Student: The target is the type III effector HopPmaJ, with this sequence: MNIAEAVRIHLASLQGGHSSFDDTLALIDQHFEFQPTGFNNGPLRNDAGENNGSCRVFALGQYCNLNEADTLQLFAQHYQQVLGDPAGDSHGNIRQFISTGWSGIRFDGQPLRPRNETQS

The starting binder is: SIDEEFDELYEAMLELIEEAESLGIPVEQYRYNAKTFAENFPKAGPKKKKFAKRMLELAYAELESEVEDVLS

The two are predicted to dock like this:
Amino acid sequence: MNIAEAVRIHLASLQGGHSSFDDTLALIDQHFEFQPTGFNNGPLRNDAGENNGSCRVFALGQYCNLNEADTLQLFAQHYQQVLGDPAGDSHGNIRQFISTGWSGIRFDGQPLRPRNETQS
Amino acid sequence: SIDEEFDELYEAMLELIEEAESLGIPVEQYRYNAKTFAENFPKAGPKKKKFAKRMLELAYAELESEVEDVLS
């Protein structure tokens, strides 16, 4: 199953309430090797090894060219916690991405390398 | 004004929720979240109002996509 199809099925499962953030992480680990990579999210700086869940999700969304709404859904219950507490300050990378979207995301390198791609 | 823009979006969201529900899409989380945004909105300062409107915009776009998928 290619990554685009797998992500589409996963998003549908998330929208139906049948999946969690652990399932997002498992999908990523099935299709990619992860390298901890520094990144900016608007004014928020994340050094390599920090916030690896956010690193994975933003990298997957970028790789698959997902819109901001679909990318946020990949955070599953963590995104729902933000939606349920708009005034709070938990989950800073999610809250920042709601505000600045893709225009604020800058990776220092390549966090995800496809497992089925020929190395060159 | 941001208040008028939010109110218009909230009314549009409620209409979209009714449409989605008629199509069999689970809407309870969308309804709860929209209500939470609307309840907090009048109390919020300008930055938090902008954030709440953005969250409602994202929720609307997601539910609209689900409706489009069902209708296609």
């Amino acid at each position: 199953m290619n990554i685009a199809e797998a992500v589409r099925i996963h998003l549908a499962s998330l929208q139906g309430g049948h999946s969690s953030f652990d399932d997002t992480l498992a999908l990523i680990d099935q299709h990619f090797e992860f390298q901890p990579t520094g990144f900016n999210n608007g004014p928020l700086r994340n050094d390599a090894g920090e916030n690896n869940g956010s690193c994975r999700v933003f990298a997957l969304g970028q790789y698959c060219n997902l819109n901001e709404a679909d990318t946020l859904q990949l955070f599953a219950q963590h995104y729902q916690q933000v939606l349920g507490d708009p005034a709070g300050d938990s989950h800073g990378n999610i809250r920042q991405f709601i505000s600045t979207g893709w225009s604020g995301i800058r990776f220092d390198g390549q966090p995800l390398r496809p497992r089925n791609e020929t190395q060159s | 004004s941001i208040d008028e823009e939010f109110d218009e979006l909230y009314e549009a969201m409620l209409e979209l929720i009714e449409e989605a529900e008629s199509l069999g899409i689970p809407v309870e989380q969308y309804r709860y979240n929209a209500k939470t945004f609307a309840e907090n909105f009048p109390k919020a300062g300008p930055k938090k109002k902008k954030f709440a409107k953005r969250m409602l915009e994202l929720a609307y776009a997601e539910l609209e996509s689900e409706v489009e998928d069902v209708l296609s």

Tutor: All structures and effects here come from structure prediction, and no binding has been measured.

Student: What does F51Y do? In the binder's third helix, F51 rests against target P86, R95 and I98.

Tutor: It is expected to reduce affinity greatly, so the starting design remains the incumbent, the best so far. The variant has no reliable placement on the target. Tyrosine adds only a hydroxyl, which may be hard to accommodate where the ring sits.

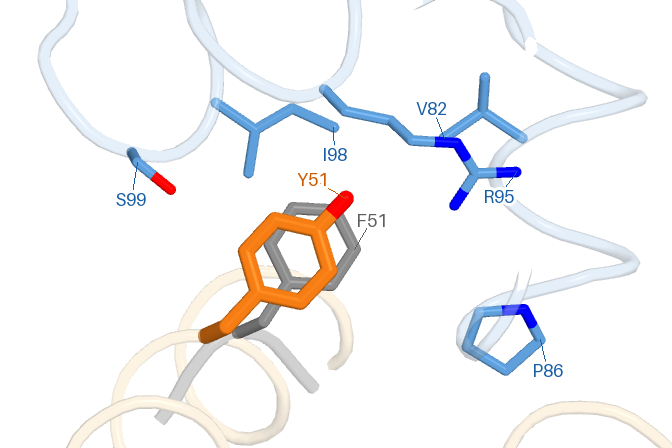
Binder edit F51Y, with the old side chain gray, the new one orange, and target V82, P86, R95, I98 and S99 blue. These views use one predicted model apiece and draw its polar contacts as dashes; the description keeps to bonds found in a majority of the models.

Student: How about M55F with L58W? In the same helix, M55 touches target L83, P86 and I98, while L58 touches target A69, L72 and I98.

Tutor: A large reduction in affinity is expected, and the incumbent stays. No dependable complex emerges. Bulky rings probably fit this hydrophobic surface poorly, though this design cannot separate the two edits.

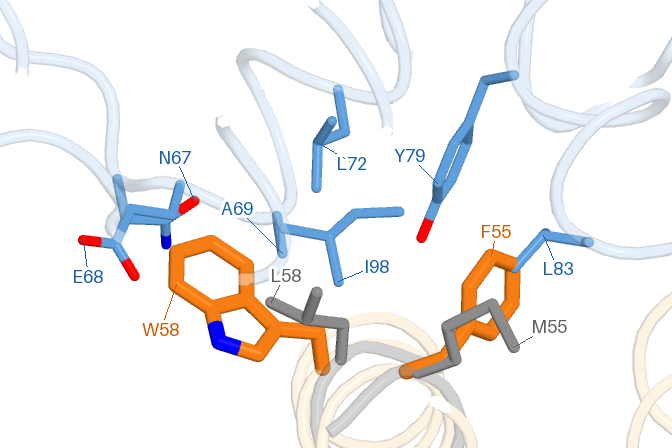
M55F and L58W, laid onto the earlier design's pose, near target A69, L72, L83 and I98.

Student: And F37I with E62Q? F37, in helix 2, meets target L83, and E62, in helix 3, lies against target Q73.

Tutor: The pair is expected to enhance affinity, and both edits enter the incumbent. Q62 keeps the contact with target Q73 and adds a hydrogen bond to it, while I37 only grazes target L83 and P86. Binder M55 gains target V82, and binder F51 loses target P86. The amide pairing may help, but neither edit can take the credit alone.

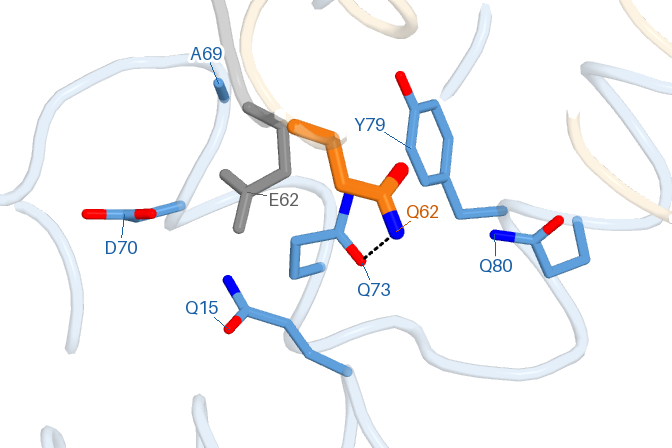
E62Q beside target A69, D70, Q73 and Q80.

Student: What about M55E with A61Y? M55 now touches target V82, L83, P86 and I98, whereas A61, also in helix 3, has no consistent contact.

Tutor: These are expected to reduce affinity sharply, and neither is kept. The binder's position becomes uncertain. Burying a carboxylate among hydrophobic side chains is a likely cause, although the added tyrosine could contribute.

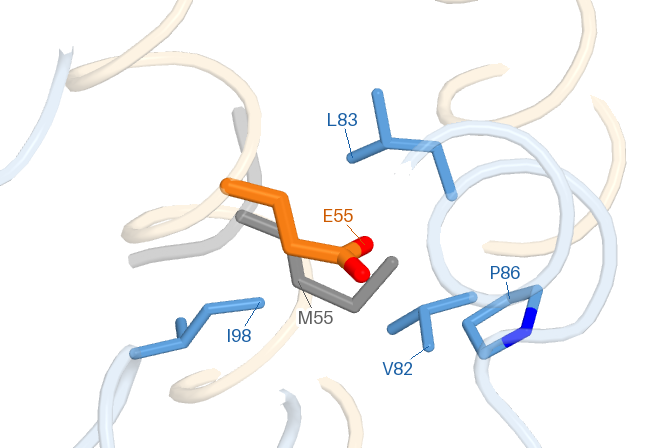
M55E among target V82, L83, P86 and I98.

Student: Next comes F51I with R54D. F51 contacts target R95 and I98. R54, in helix 3, forms a salt bridge with target E68, leans on target I98 and hydrogen-bonds to its backbone.

Tutor: Expected affinity is greatly reduced, so the incumbent stands. There is no trustworthy pose to inspect. Removing the ring while putting a negative charge near target E68 may be too much at once.

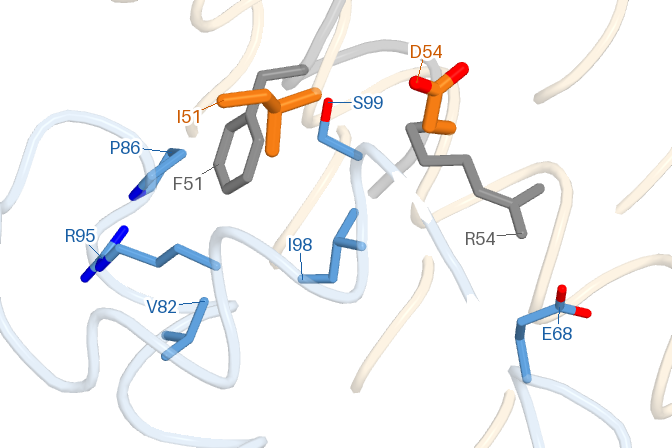
F51I and R54D with target E68, R95, I98 and S99.

Student: What if F51S alone replaces that ring against target R95 and I98?

Tutor: That is expected to reduce affinity, and F51 stays. Serine just brushes target I98, and binder M55 loses target V82. The side chain is probably too short to cover the surface that the ring does.

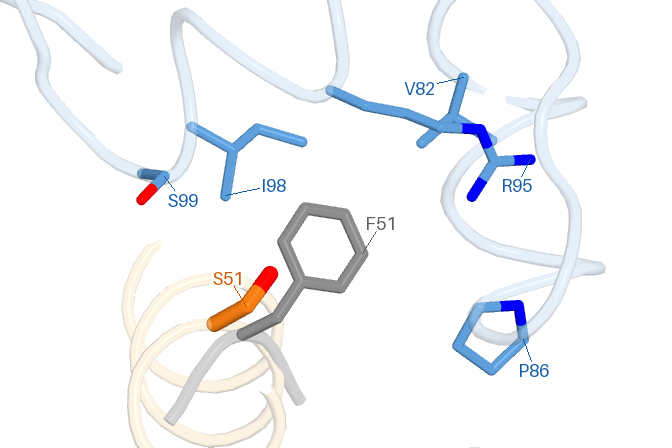
F51S near target P86, R95, I98 and S99.

Student: And F51I by itself, starting from the same contacts with target R95 and I98?

Tutor: It too is expected to reduce affinity and is not kept. I51 makes only glancing contact with target I98 and S99. Binder R54 loses its hydrogen bond to the target backbone, and M55 loses target V82. Being hydrophobic seems insufficient without the reach to target R95. The predicted loss is smaller than with R54D included, suggesting that R54D adds a cost in that pairing.

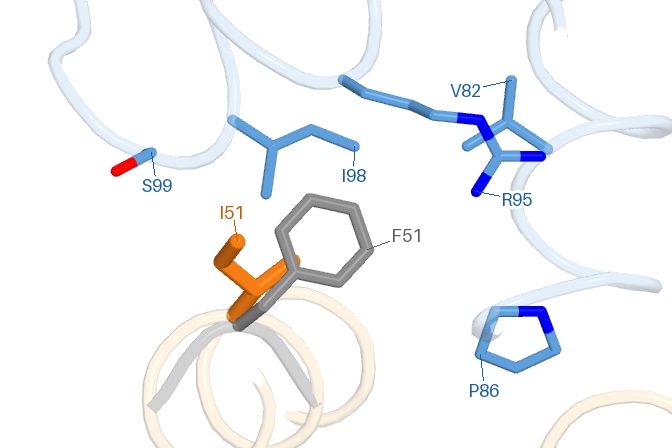
F51I near target V82, R95, I98 and S99.

Student: What happens with Y32I? Y32 sits in binder helix 2 and has no lasting contact with the target.

Tutor: This edit is expected to enhance affinity greatly, giving a new incumbent. I32 has no lasting contact either, though binder L58 now touches target E68. The contacts do not explain so large an effect. A change in how the binder's own helices pack is one possibility.

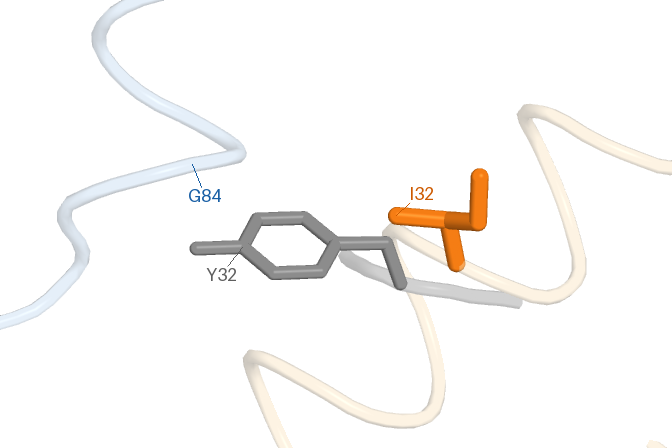
Y32I, shown with target G84.

Student: How does I37L with F51Y fare? I37 skims target L83 and P86, and F51 lies on target R95 and I98.

Tutor: The combination is expected to reduce affinity substantially, and both edits are dropped. L37 settles against target P86, and Y51 retains the ring's partners. However, binder N33 loses a hydrogen bond that it makes to target Q80 in the incumbent, and binder T36 and N40 lose target G84 and P86, respectively. Helix 2 may be displaced, and either edit could be responsible.

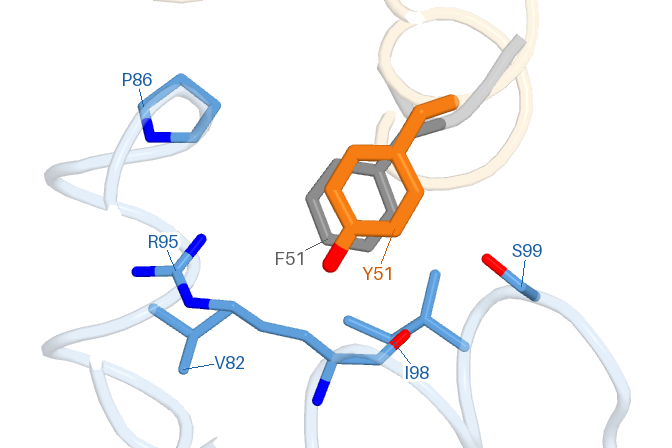
F51Y beside target P86, R95 and I98.

Student: What about F51P, again replacing the contact with target R95 and I98?

Tutor: A steep reduction in affinity is expected, leaving the incumbent in place. Proline hardly reaches target I98 and S99. Binder K48 gains target A87, but T36 loses target P86, and L58 loses target L72 and I98. Proline lacks a backbone NH and may distort helix 3, which would account for changes so far away.

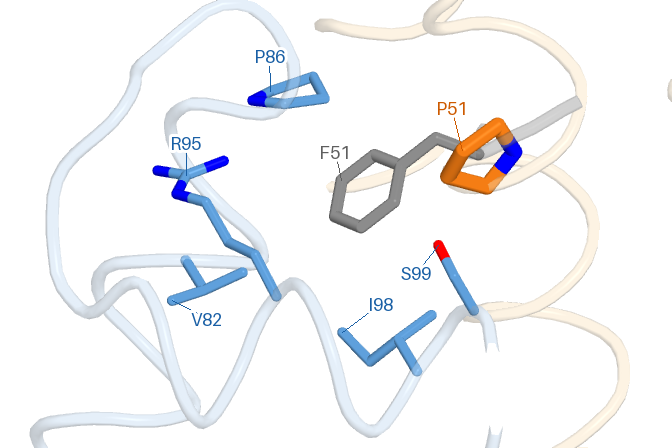
F51P with target R95, I98 and S99.

Student: And A52I? This alanine in binder helix 3 makes no regular contact with the target.

Tutor: It is expected to enhance affinity and joins the incumbent. I52 reaches target P86. The larger hydrophobic side chain probably fills space beside the proline ring that alanine leaves empty.

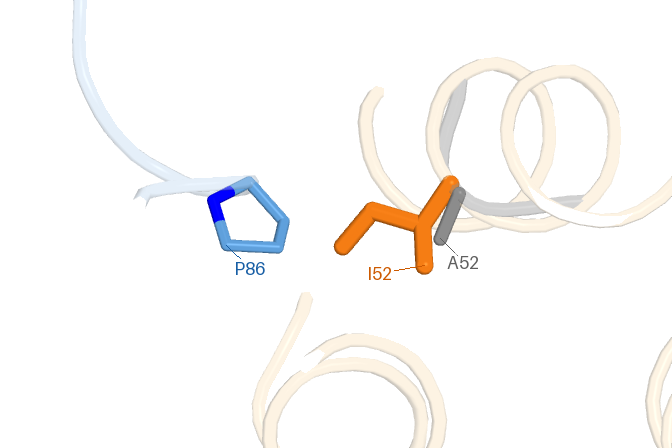
A52I beside target P86.

Student: What do N33Y and K48W do together? N33, in helix 2, hydrogen-bonds to target Q80 and touches L83. K48, in helix 3, bonds to the backbone of target G88 and forms a salt bridge with target D89, close to the target's similarly charged R95.

Tutor: They are expected to reduce affinity severely, so neither carries forward. No convincing bound arrangement is predicted. Large aromatic groups probably disrupt these polar contacts, but the share of each edit is unknown.

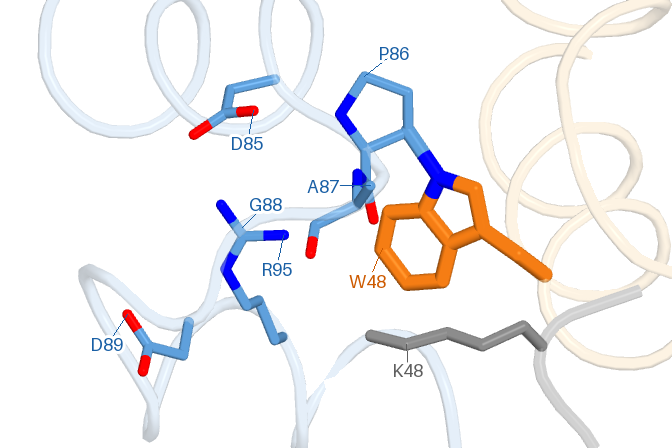
K48W near target P86, G88, D89 and R95.

Student: How about F51Q with E66S? F51 still covers target R95 and I98, and E66, farther along helix 3, touches target Q15.

Tutor: Expected affinity is about unchanged, and the incumbent is retained. Q51 lies along target R95 and hydrogen-bonds to its backbone and to target S99, while S66 scarcely meets target Q15. The new polar bonds may compensate for the missing ring, although the two edits could also offset each other.

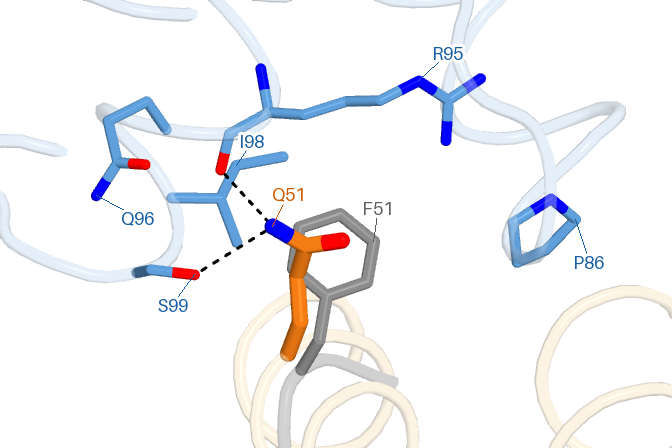
F51Q with target R95, Q96, I98 and S99.

Student: What does K48R do to the lysine's links with target G88 and D89?

Tutor: Affinity is expected to stay much the same, and K48 remains. Arginine preserves both links, adds a hydrogen bond to the backbone of target P86 and touches target A87. It also remains near the positive target R95. Either cation seems to serve, with no evident benefit from the extra contacts.

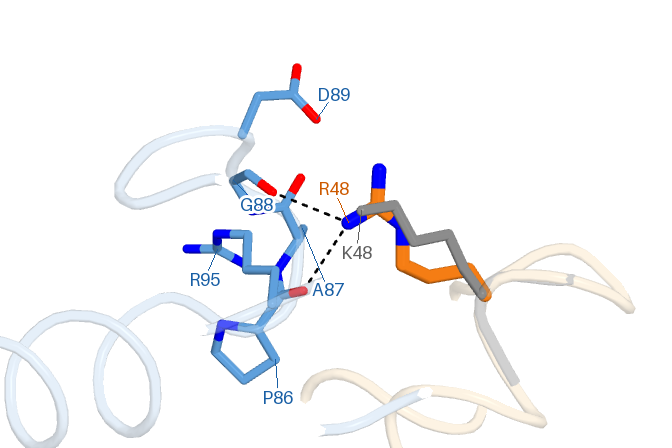
K48R beside target P86, A87, G88, D89 and R95.

Student: And M55F alone, where methionine nestles among target V82, L83, P86 and I98?

Tutor: This is expected to reduce affinity greatly, so M55 stays. The binder cannot be placed with confidence. Since phenylalanine is also hydrophobic, shape is the likely problem: a flexible chain may fit where a rigid ring cannot.

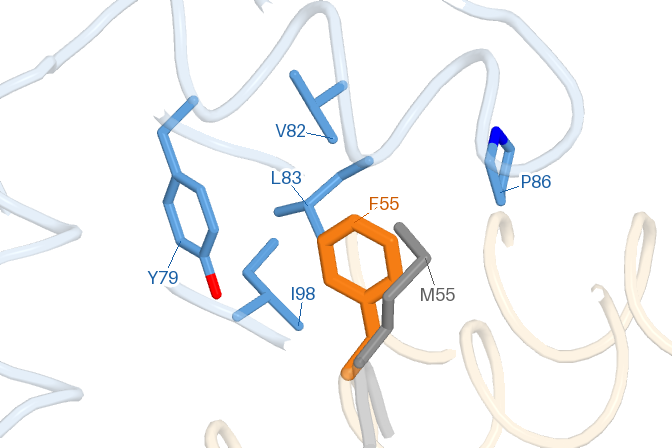
M55F among target Y79, V82, L83, P86 and I98.

Student: What about R54D alone? In this incumbent, R54 has its salt bridge to target E68 and rests on target I98.

Tutor: Little change in affinity is expected, and the incumbent keeps R54. Aspartate loses the salt bridge and only brushes target I98 and S99. The bridge therefore seems dispensable here. The earlier design containing R54D lacks F51, I32 and I52, so tolerance may depend on support from elsewhere.

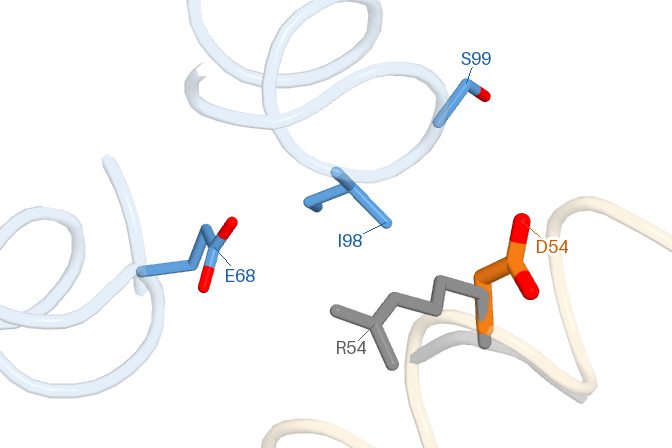
R54D with target E68, I98 and S99.

Student: What follows from T36L? In binder helix 2, T36 sits against target G84 and P86.

Tutor: The edit is expected to reduce affinity by a wide margin and is not kept. L36 contacts target L83 instead. Binder P26 and Q29 pick up target Q15, and binder E28 meets target G16. Meanwhile, N33 loses its bond to target Q80, K48 its salt bridge to target D89, and M55 its contact with target P86. Leucine may be too large for this close approach, pushing the binder into another position.

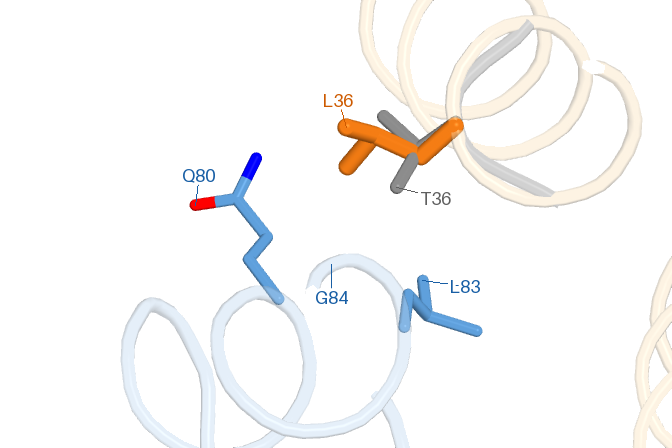
T36L, with the old binder laid onto the new pose, near target Q80, L83 and G84.

Student: Which design is best overall?

Tutor: The one carrying Y32I, F37I, A52I and E62Q, which together are expected to enhance affinity greatly over the start. Its sequence is: SIDEEFDELYEAMLELIEEAESLGIPVEQYRINAKTIAENFPKAGPKKKKFIKRMLELAYAQLESEVEDVLS

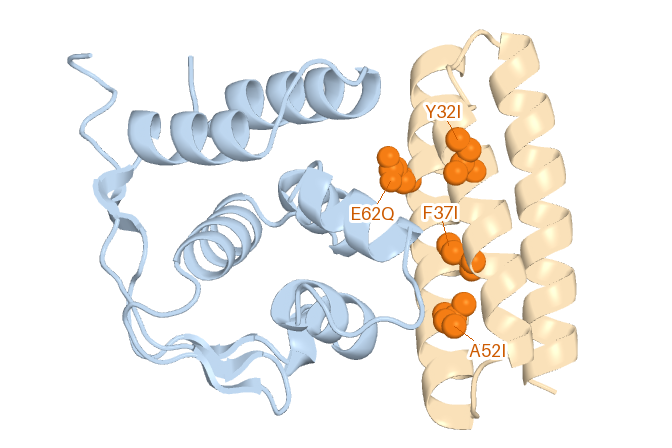
The whole final complex, with the target pale blue, the binder pale orange and side chains that differ from the start as orange spheres.

Student: What does this target want from a binder?

Tutor: The predictions favor closely fitted hydrophobic side chains along binder helix 3. Flexible M55 lies among target V82, L83, P86 and I98, L58 covers target A69, L72 and I98, and I52 meets target P86. Binder position 51 suits phenylalanine against target R95 and I98, although hydrogen-bonding glutamine is tolerated alongside E66S.

Around that core, the favored design has amides at binder positions 33 and 62 for target Q80 and Q73, lysine or arginine at 48 for target D89, and a compact threonine at 36 against target G84 and P86. Isoleucine is strongly preferred to tyrosine at binder position 32 despite making no steady contact, whereas the salt bridge from binder R54 appears optional once the rest is in place.

The predictions argue against phenylalanine at binder position 55, leucine at 36, and tyrosine, proline, serine or isoleucine at 51. A charge at 55 and large rings at 33, 48, 58 or 61 also look unfavorable, though that evidence comes only from paired edits.